Scientist: Our target is a DUF2917 domain-containing protein from Holdemania, possibly just one domain of it: MRSAQDQIQLQQLRRLLLGSEQIEVSHDQLAFYAEGQNRRLVQSGNWLLVQPGTWIFFDQVISVQFEQRQDQIWMRLVSETGEWEAIIGDAQ

The starting minibinder has 66 residues: SLREYYREQLRQKAEELRRARTEAEARAVLAAVQNGDFQKYVSFEEQDEFNALFIATMDRLRREAR

Predicted structure:
Amino acid sequence: MRSAQDQIQLQQLRRLLLGSEQIEVSHDQLAFYAEGQNRRLVQSGNWLLVQPGTWIFFDQVISVQFEQRQDQIWMRLVSETGEWEAIIGDAQ
Amino acid sequence: SLREYYREQLRQKAEELRRARTEAEARAVLAAVQNGDFQKYVSFEEQDEFNALFIATMDRLRREAR
Repeated sequence: MRSAQDQIQLQQLRRLLLGSEQIEVSHDQLAFYAEGQNRRLVQSGNWLLVQPGTWIFFDQVISVQFEQRQDQIWMRLVSETGEWEAIIGDAQ
Repeated sequence: SLREYYREQLRQKAEELRRARTEAEARAVLAAVQNGDFQKYVSFEEQDEFNALFIATMDRLRREAR
């Protein structure tokens, strides 16, 4: 179950990816081009964040998985507070 | 220069982060940085340092709340 804070952060992640290009899905990261630079959405410690950049989305992260299902990019997040899946963007 | 301006602004945001007393306050500081042009002018190293400070700040605030 997603908390209100998780829903807010999910919306911000969706917005970032909507404005990005060249999204490449791996099981544990996304590579993409946004705001003039190549970037990665990755787990760092207990956080899901973007490198380089100042986008920090989720904490207490145990694991994250990404998967392209047809034209959609899915994220599965396992955290200390629960587990959920969501569509985070469209495949390009 | 815009680079000097945004570096000074990022230092000011870092001080706001250090003074943050709630997670909501820390997240508001992060949002202000994300919504500005910091990414265009501040080096990757300085951005990584800010990220590390934010993470450390959230850890501190969670310890204090327990």

Which site are we looking at?

Colleague: Mostly strands and loops, including the target's stretch from Trp47 to Asp59. Every structure and binding effect here is a prediction, not an experimental finding.

Scientist: Should I expect F38Y, in the binder's helix 3, to leave binding intact, or change it?

Colleague: Phe38 has no assignable contacts, because the starting design has no reliable placement on the target. Predicted binding stays about the same. The candidate can't be placed either, so the start remains the parent, the design we build on.

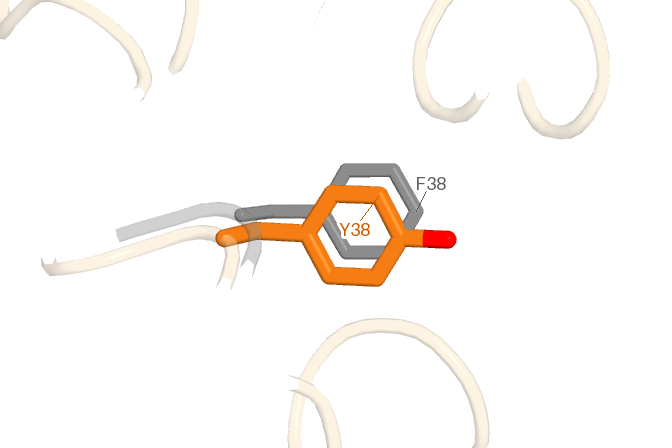
F38Y, with the old side chain gray and the new one orange; target residues, blue in close-ups, are too distant to appear. Only one of the repeated predictions is pictured each time, with dashes for its possible hydrogen bonds; some don't hold up in repeat predictions, and the text doesn't count them.

Scientist: Phe44, in helix 4, also lacks defined partners. Would F44A hurt how this binder sticks?

Colleague: No, it should help, actually. Ala44 rests against target Pro52, suggesting that the bulky ring obstructed docking. This candidate becomes the parent.

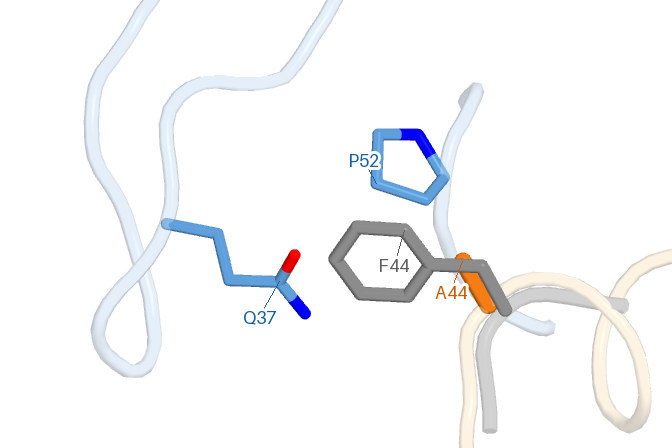
F44A beside target Gln37 and Pro52.

Scientist: Val33, in helix 2, lies against target Thr54. Does V33K compromise recognition?

Colleague: Yes, predicted recognition is compromised. Lys33 only grazes target Gly53 and Thr54, although binder Gln34 gains a hydrogen bond to the target's Ile56 backbone. A flexible, charged chain probably replaces valine's compact packing poorly.

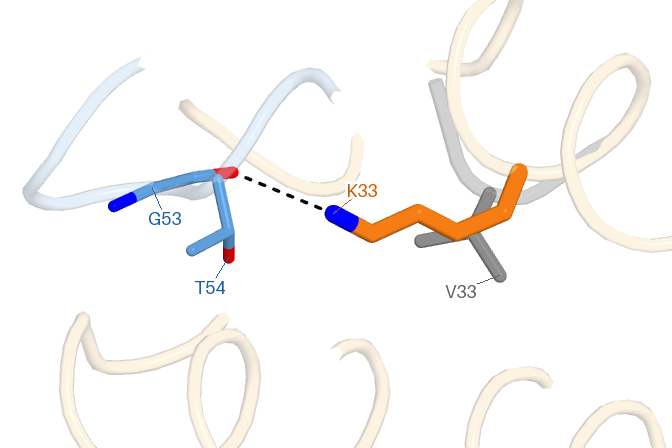
V33K beside target Gly53 and Thr54.

Scientist: Before I put N51M on the order sheet, does it hurt binding?

Colleague: Asn51, in helix 4, hydrogen-bonds to the target's Gly53 backbone and touches its Ile56. The substitution is predicted to be essentially neutral. Met51 meets target Trp55 and Phe57 instead, and contacts appear elsewhere, perhaps offsetting those lost. The parent stays.

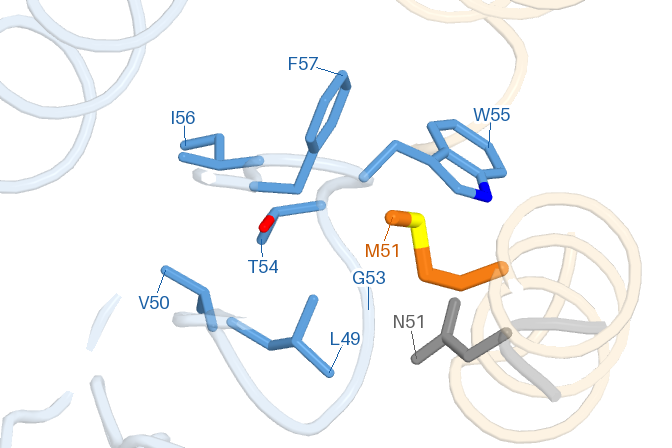
N51M with target Gly53, Trp55, Ile56 and Phe57.

Scientist: Should I expect N51D, at that same asparagine, to change binding?

Colleague: Expect a change for the worse. Asp51 still touches target Ile56 but loses the bond to Gly53, plausibly because aspartate cannot donate a hydrogen bond to a backbone carbonyl.

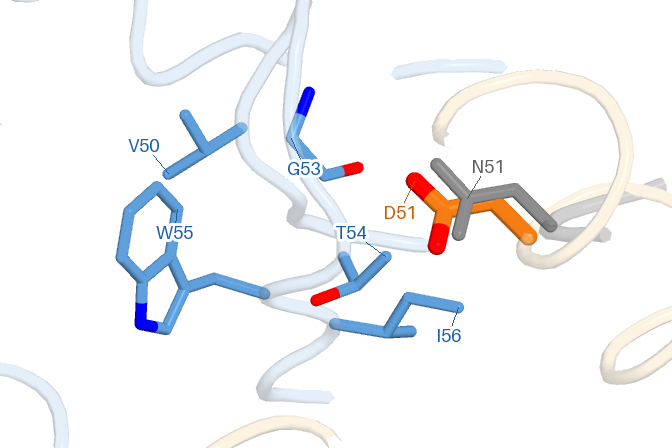
N51D with target Gly53 and Ile56.

Scientist: Would Q39N, in helix 3, hurt how the binder sticks?

Colleague: Gln39 hydrogen-bonds to target Thr54, both backbone and side chain, and leans on Trp55 beside it. Shortening it is predicted to help. Asn39 keeps all that and adds packing against Thr54, so the shorter amide may fit the loop more closely. We carry it forward.

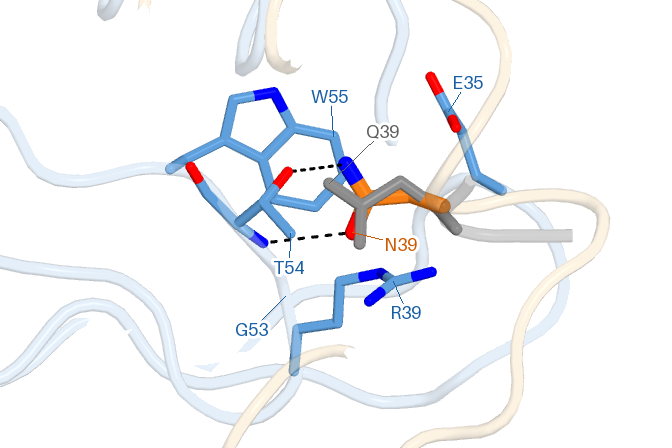
Q39N with target Thr54 and Trp55.

Scientist: Ala31, in helix 2, has no lasting contact with the target. Does A31N compromise recognition?

Colleague: No, modelled recognition improves, and A31N joins the parent. Asn31 has no consistent partner either, and binder Arg27 stops packing against target Gln5. The contacts don't explain the gain.

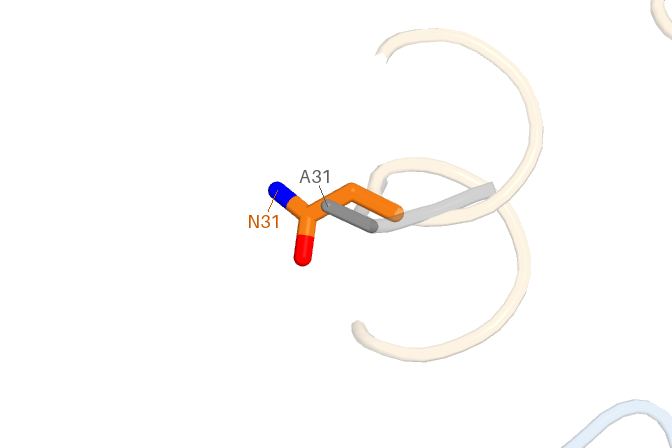
A31N, with no target residue near enough to draw.

Scientist: Our Ala44 sits on target Pro52. Before I order A44W, does it hurt binding?

Colleague: Yes, predicted binding suffers badly. Trp44 touches Pro52 and hydrogen-bonds to target Gln37, but the bonds from binder Gln34 to target Thr54 and binder Gln47 to target Arg39 disappear. A large ring probably pushes the neighbouring interface out of position.

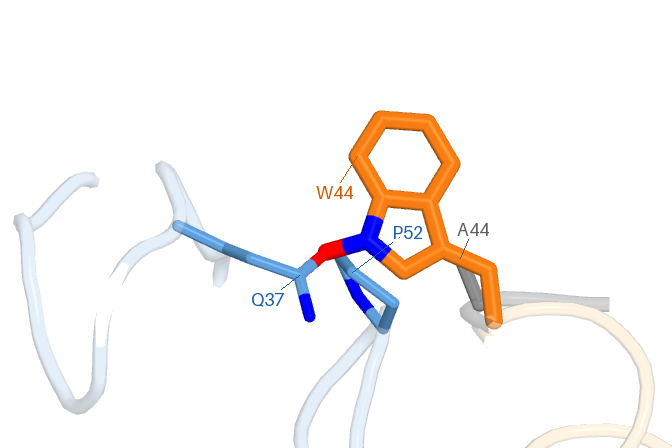
A44W beside target Gln37 and Pro52.

Scientist: Binder Asn51 now touches target Thr54 and Ile56 while bonding to the Gly53 backbone. Should I expect N51A to leave binding intact, or change it?

Colleague: Change it, much for the better, by prediction. Ala51 keeps the Ile56 contact and binder Asp48 takes up a bond to the Gly53 backbone, though binder Lys40 loosens from target Glu35. The small side chain may let the helix settle against the loop. This is the new parent.

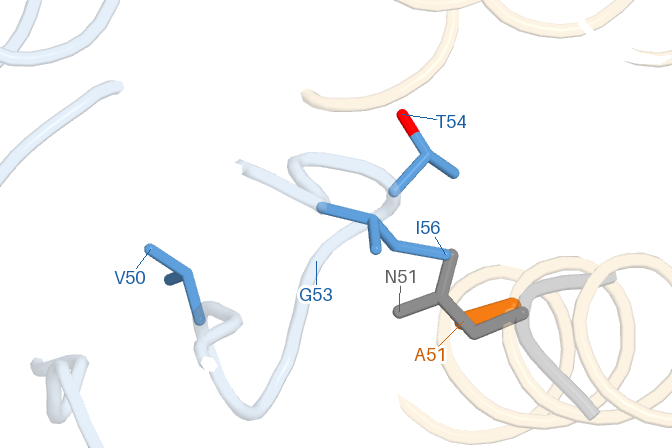
N51A with target Gly53, Thr54 and Ile56.

Scientist: Would going back with N39Q hurt how it sticks?

Colleague: Binder Asn39 holds target Thr54 and Trp55, and its backbone now bonds to target Arg39. Reverting is predicted to hurt. Gln39 keeps the Thr54 bonds and reaches target Glu35, but loses the Arg39 bond. The extra length seems to spoil the spacing.

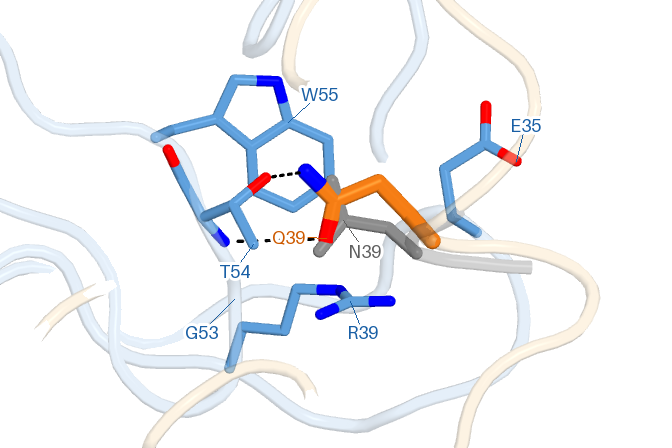
N39Q with target Glu35, Arg39, Thr54 and Trp55.

Scientist: Arg27, in helix 2, just brushes target Gln5, Trp47 and Asp59. Does R27L compromise recognition?

Colleague: Yes, computed recognition weakens, even though Leu27 packs against Gln5 and binder Gln34 gains a bond to target Gln12. Losing a positive charge near Asp59 might be the cost.

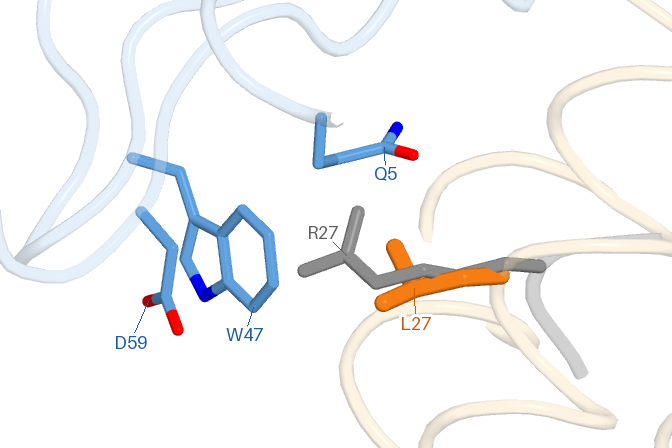
R27L with target Gln5, Trp47 and Asp59.

Scientist: Lys40, in helix 3, only skims target Glu35. Before I order K40N, does it hurt binding?

Colleague: Yes, binding is expected to suffer. Asn40 sits against Glu35 but is neutral. Lysine may offer a charge attraction that needs little direct contact.

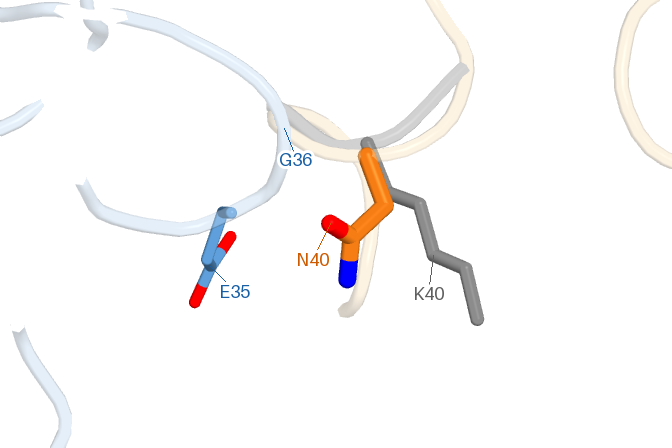
K40N beside target Glu35 and Gly36.

Scientist: Back to our Ala44, on target Pro52. Should I expect A44V to leave binding intact?

Colleague: Yes, predicted binding is about the same. Val44 touches target Gln37 as well as Pro52, so there appears to be room for a modest side chain, without benefit. The parent keeps alanine.

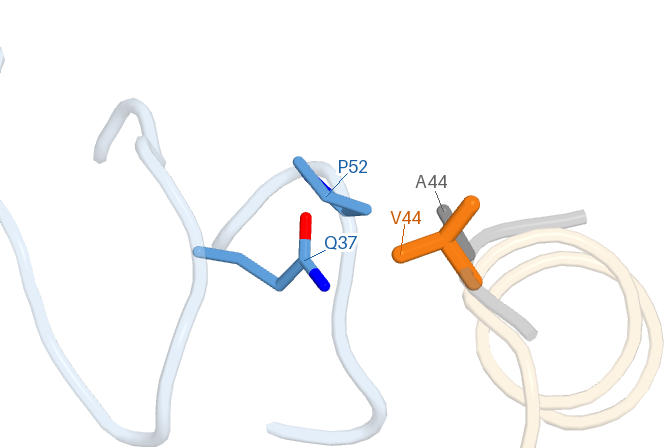
A44V beside target Gln37 and Pro52.

Scientist: Would V33L hurt how the binder sticks, where its valine meets target Thr54?

Colleague: Yes, it's predicted to hurt. Leu33 still meets Thr54, so the contacts offer no clear reason. Since lysine also fared worse, valine's shorter shape may matter.

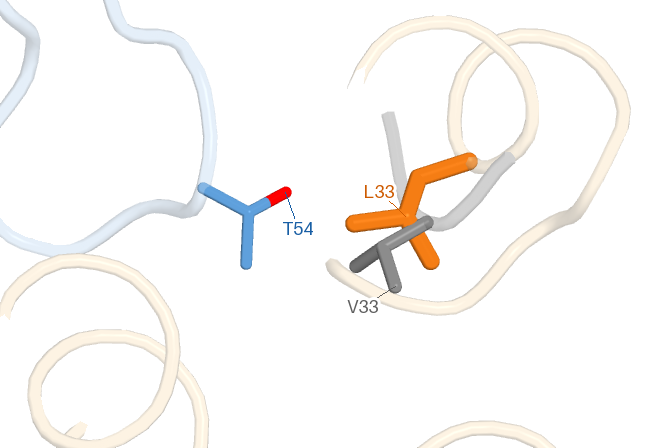
V33L beside target Thr54.

Scientist: Binder Asn39 bonds to target Thr54 and Arg39. Does N39K compromise recognition?

Colleague: Yes, severely, in the prediction. Lys39 lies against target Glu35 and Trp55 without those bonds, and binder Gln47 also loses its bond to Arg39. Lysine presumably cannot mimic a short amide that both donates and accepts hydrogen bonds.

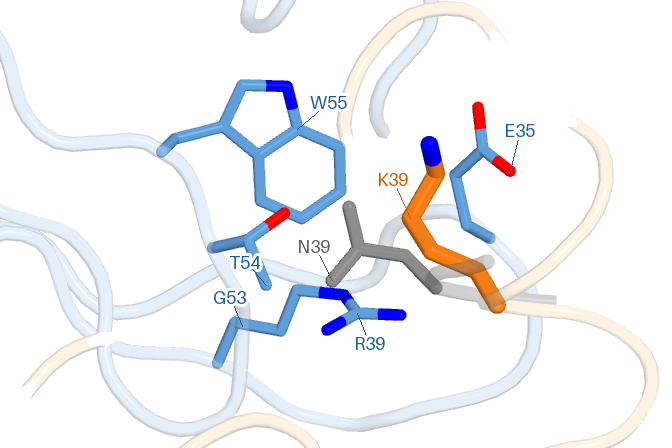
N39K with target Glu35, Arg39, Thr54 and Trp55.

Scientist: Our Ala51 rests on target Ile56. Before A51E goes on the order sheet, does it hurt binding?

Colleague: Yes, predicted binding drops sharply. Glu51 bonds to the backbone of target Thr54 and Trp55, but leaves Ile56, while binder Asn39 loses its bond to target Arg39 and its packing on Thr54. Together with aspartate, that suggests this spot accommodates negative charge poorly.

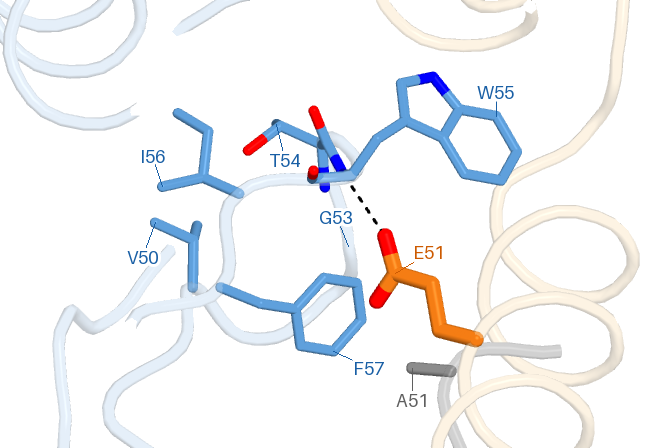
A51E with target Gly53 through Phe57.

Scientist: Binder Phe54, in helix 4, contacts target Trp47 and Ile56. Does F54I compromise recognition?

Colleague: Yes, modelled recognition is far worse. Ile54 keeps Ile56 but misses Trp47, and binder Ala51 comes away from Ile56. The broad aromatic ring probably spans these hydrophobic side chains in a way isoleucine cannot.

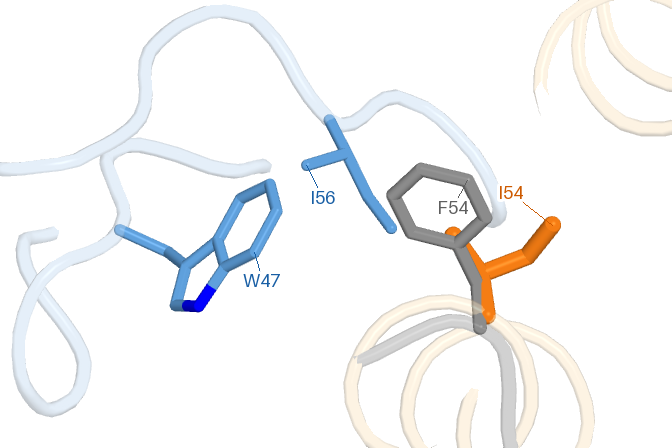
F54I beside target Trp47 and Ile56.

Scientist: Leu30, in helix 2, also presses on target Ile56. Would L30N hurt how the binder sticks?

Colleague: Yes, it's predicted to hurt a great deal. Asn30 finds no stable partner. Despite new contacts elsewhere, binder Val33 leaves target Thr54, and binder Asn39 loses its bonds to target Arg39 and the Thr54 backbone. Leucine's hydrophobic contact likely steadies that whole arrangement.

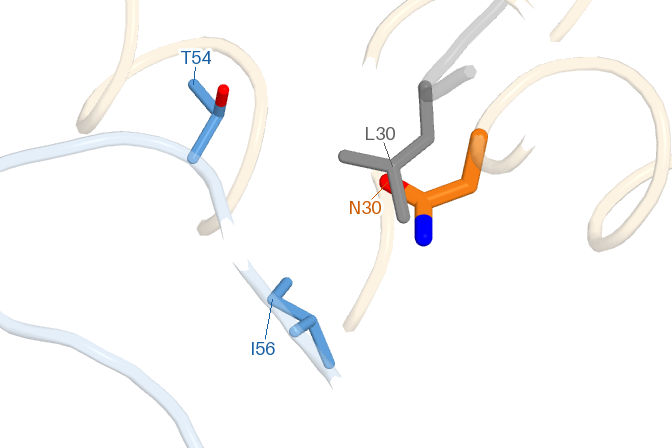
L30N beside target Thr54 and Ile56.

Scientist: Which design comes out best overall?

Colleague: The one carrying F44A, Q39N, A31N and N51A. It has a confidently modelled interface and is predicted to bind far better than the start: SLREYYREQLRQKAEELRRARTEAEARAVLNAVQNGDFNKYVSAEEQDEFAALFIATMDRLRREAR

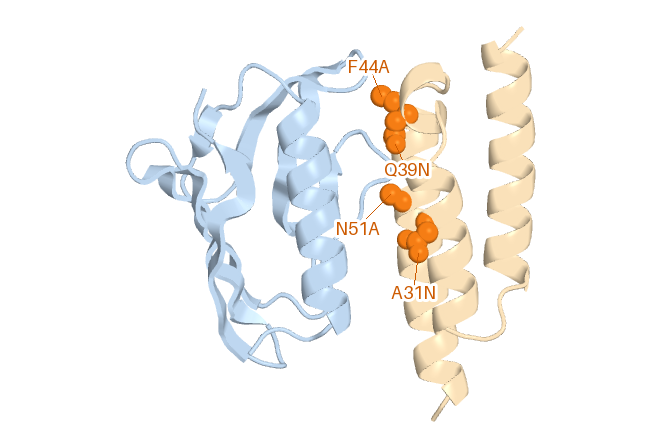
The final complex, with the target pale blue, the binder pale orange and side chains that differ from the start as orange spheres.

Scientist: So what does this target want from a binder?

Colleague: The predictions favor a close fit around its loop from Pro52 to Ile56. Hydrophobic binder residues cover one part: Leu30, Ala51 and aromatic Phe54 meet target Ile56, while Phe54, Ile55 and Met58 meet target Trp47. Compact Val33 and Phe50 on the binder rest against target Thr54.

Polar binder residues supply hydrogen bonds: the short amide of Asn39 to target Thr54, Gln34 and Asp48 to the loop's backbone, and Gln47 to target Arg39. Binder Arg62 forms a salt bridge with target Asp59. Several of these positions were never substituted, so their roles rest on the modelled structure alone.

On the binder, the predictions also favor a small residue at 44, alanine at 51, keeping Arg27 and Lys40, and, for unclear reasons, Asn31. They disfavor large rings at 44, acids at 51, longer chains at 33 or 39, a polar replacement for Leu30 and losing the ring at 54, even when the substitution brings new contacts.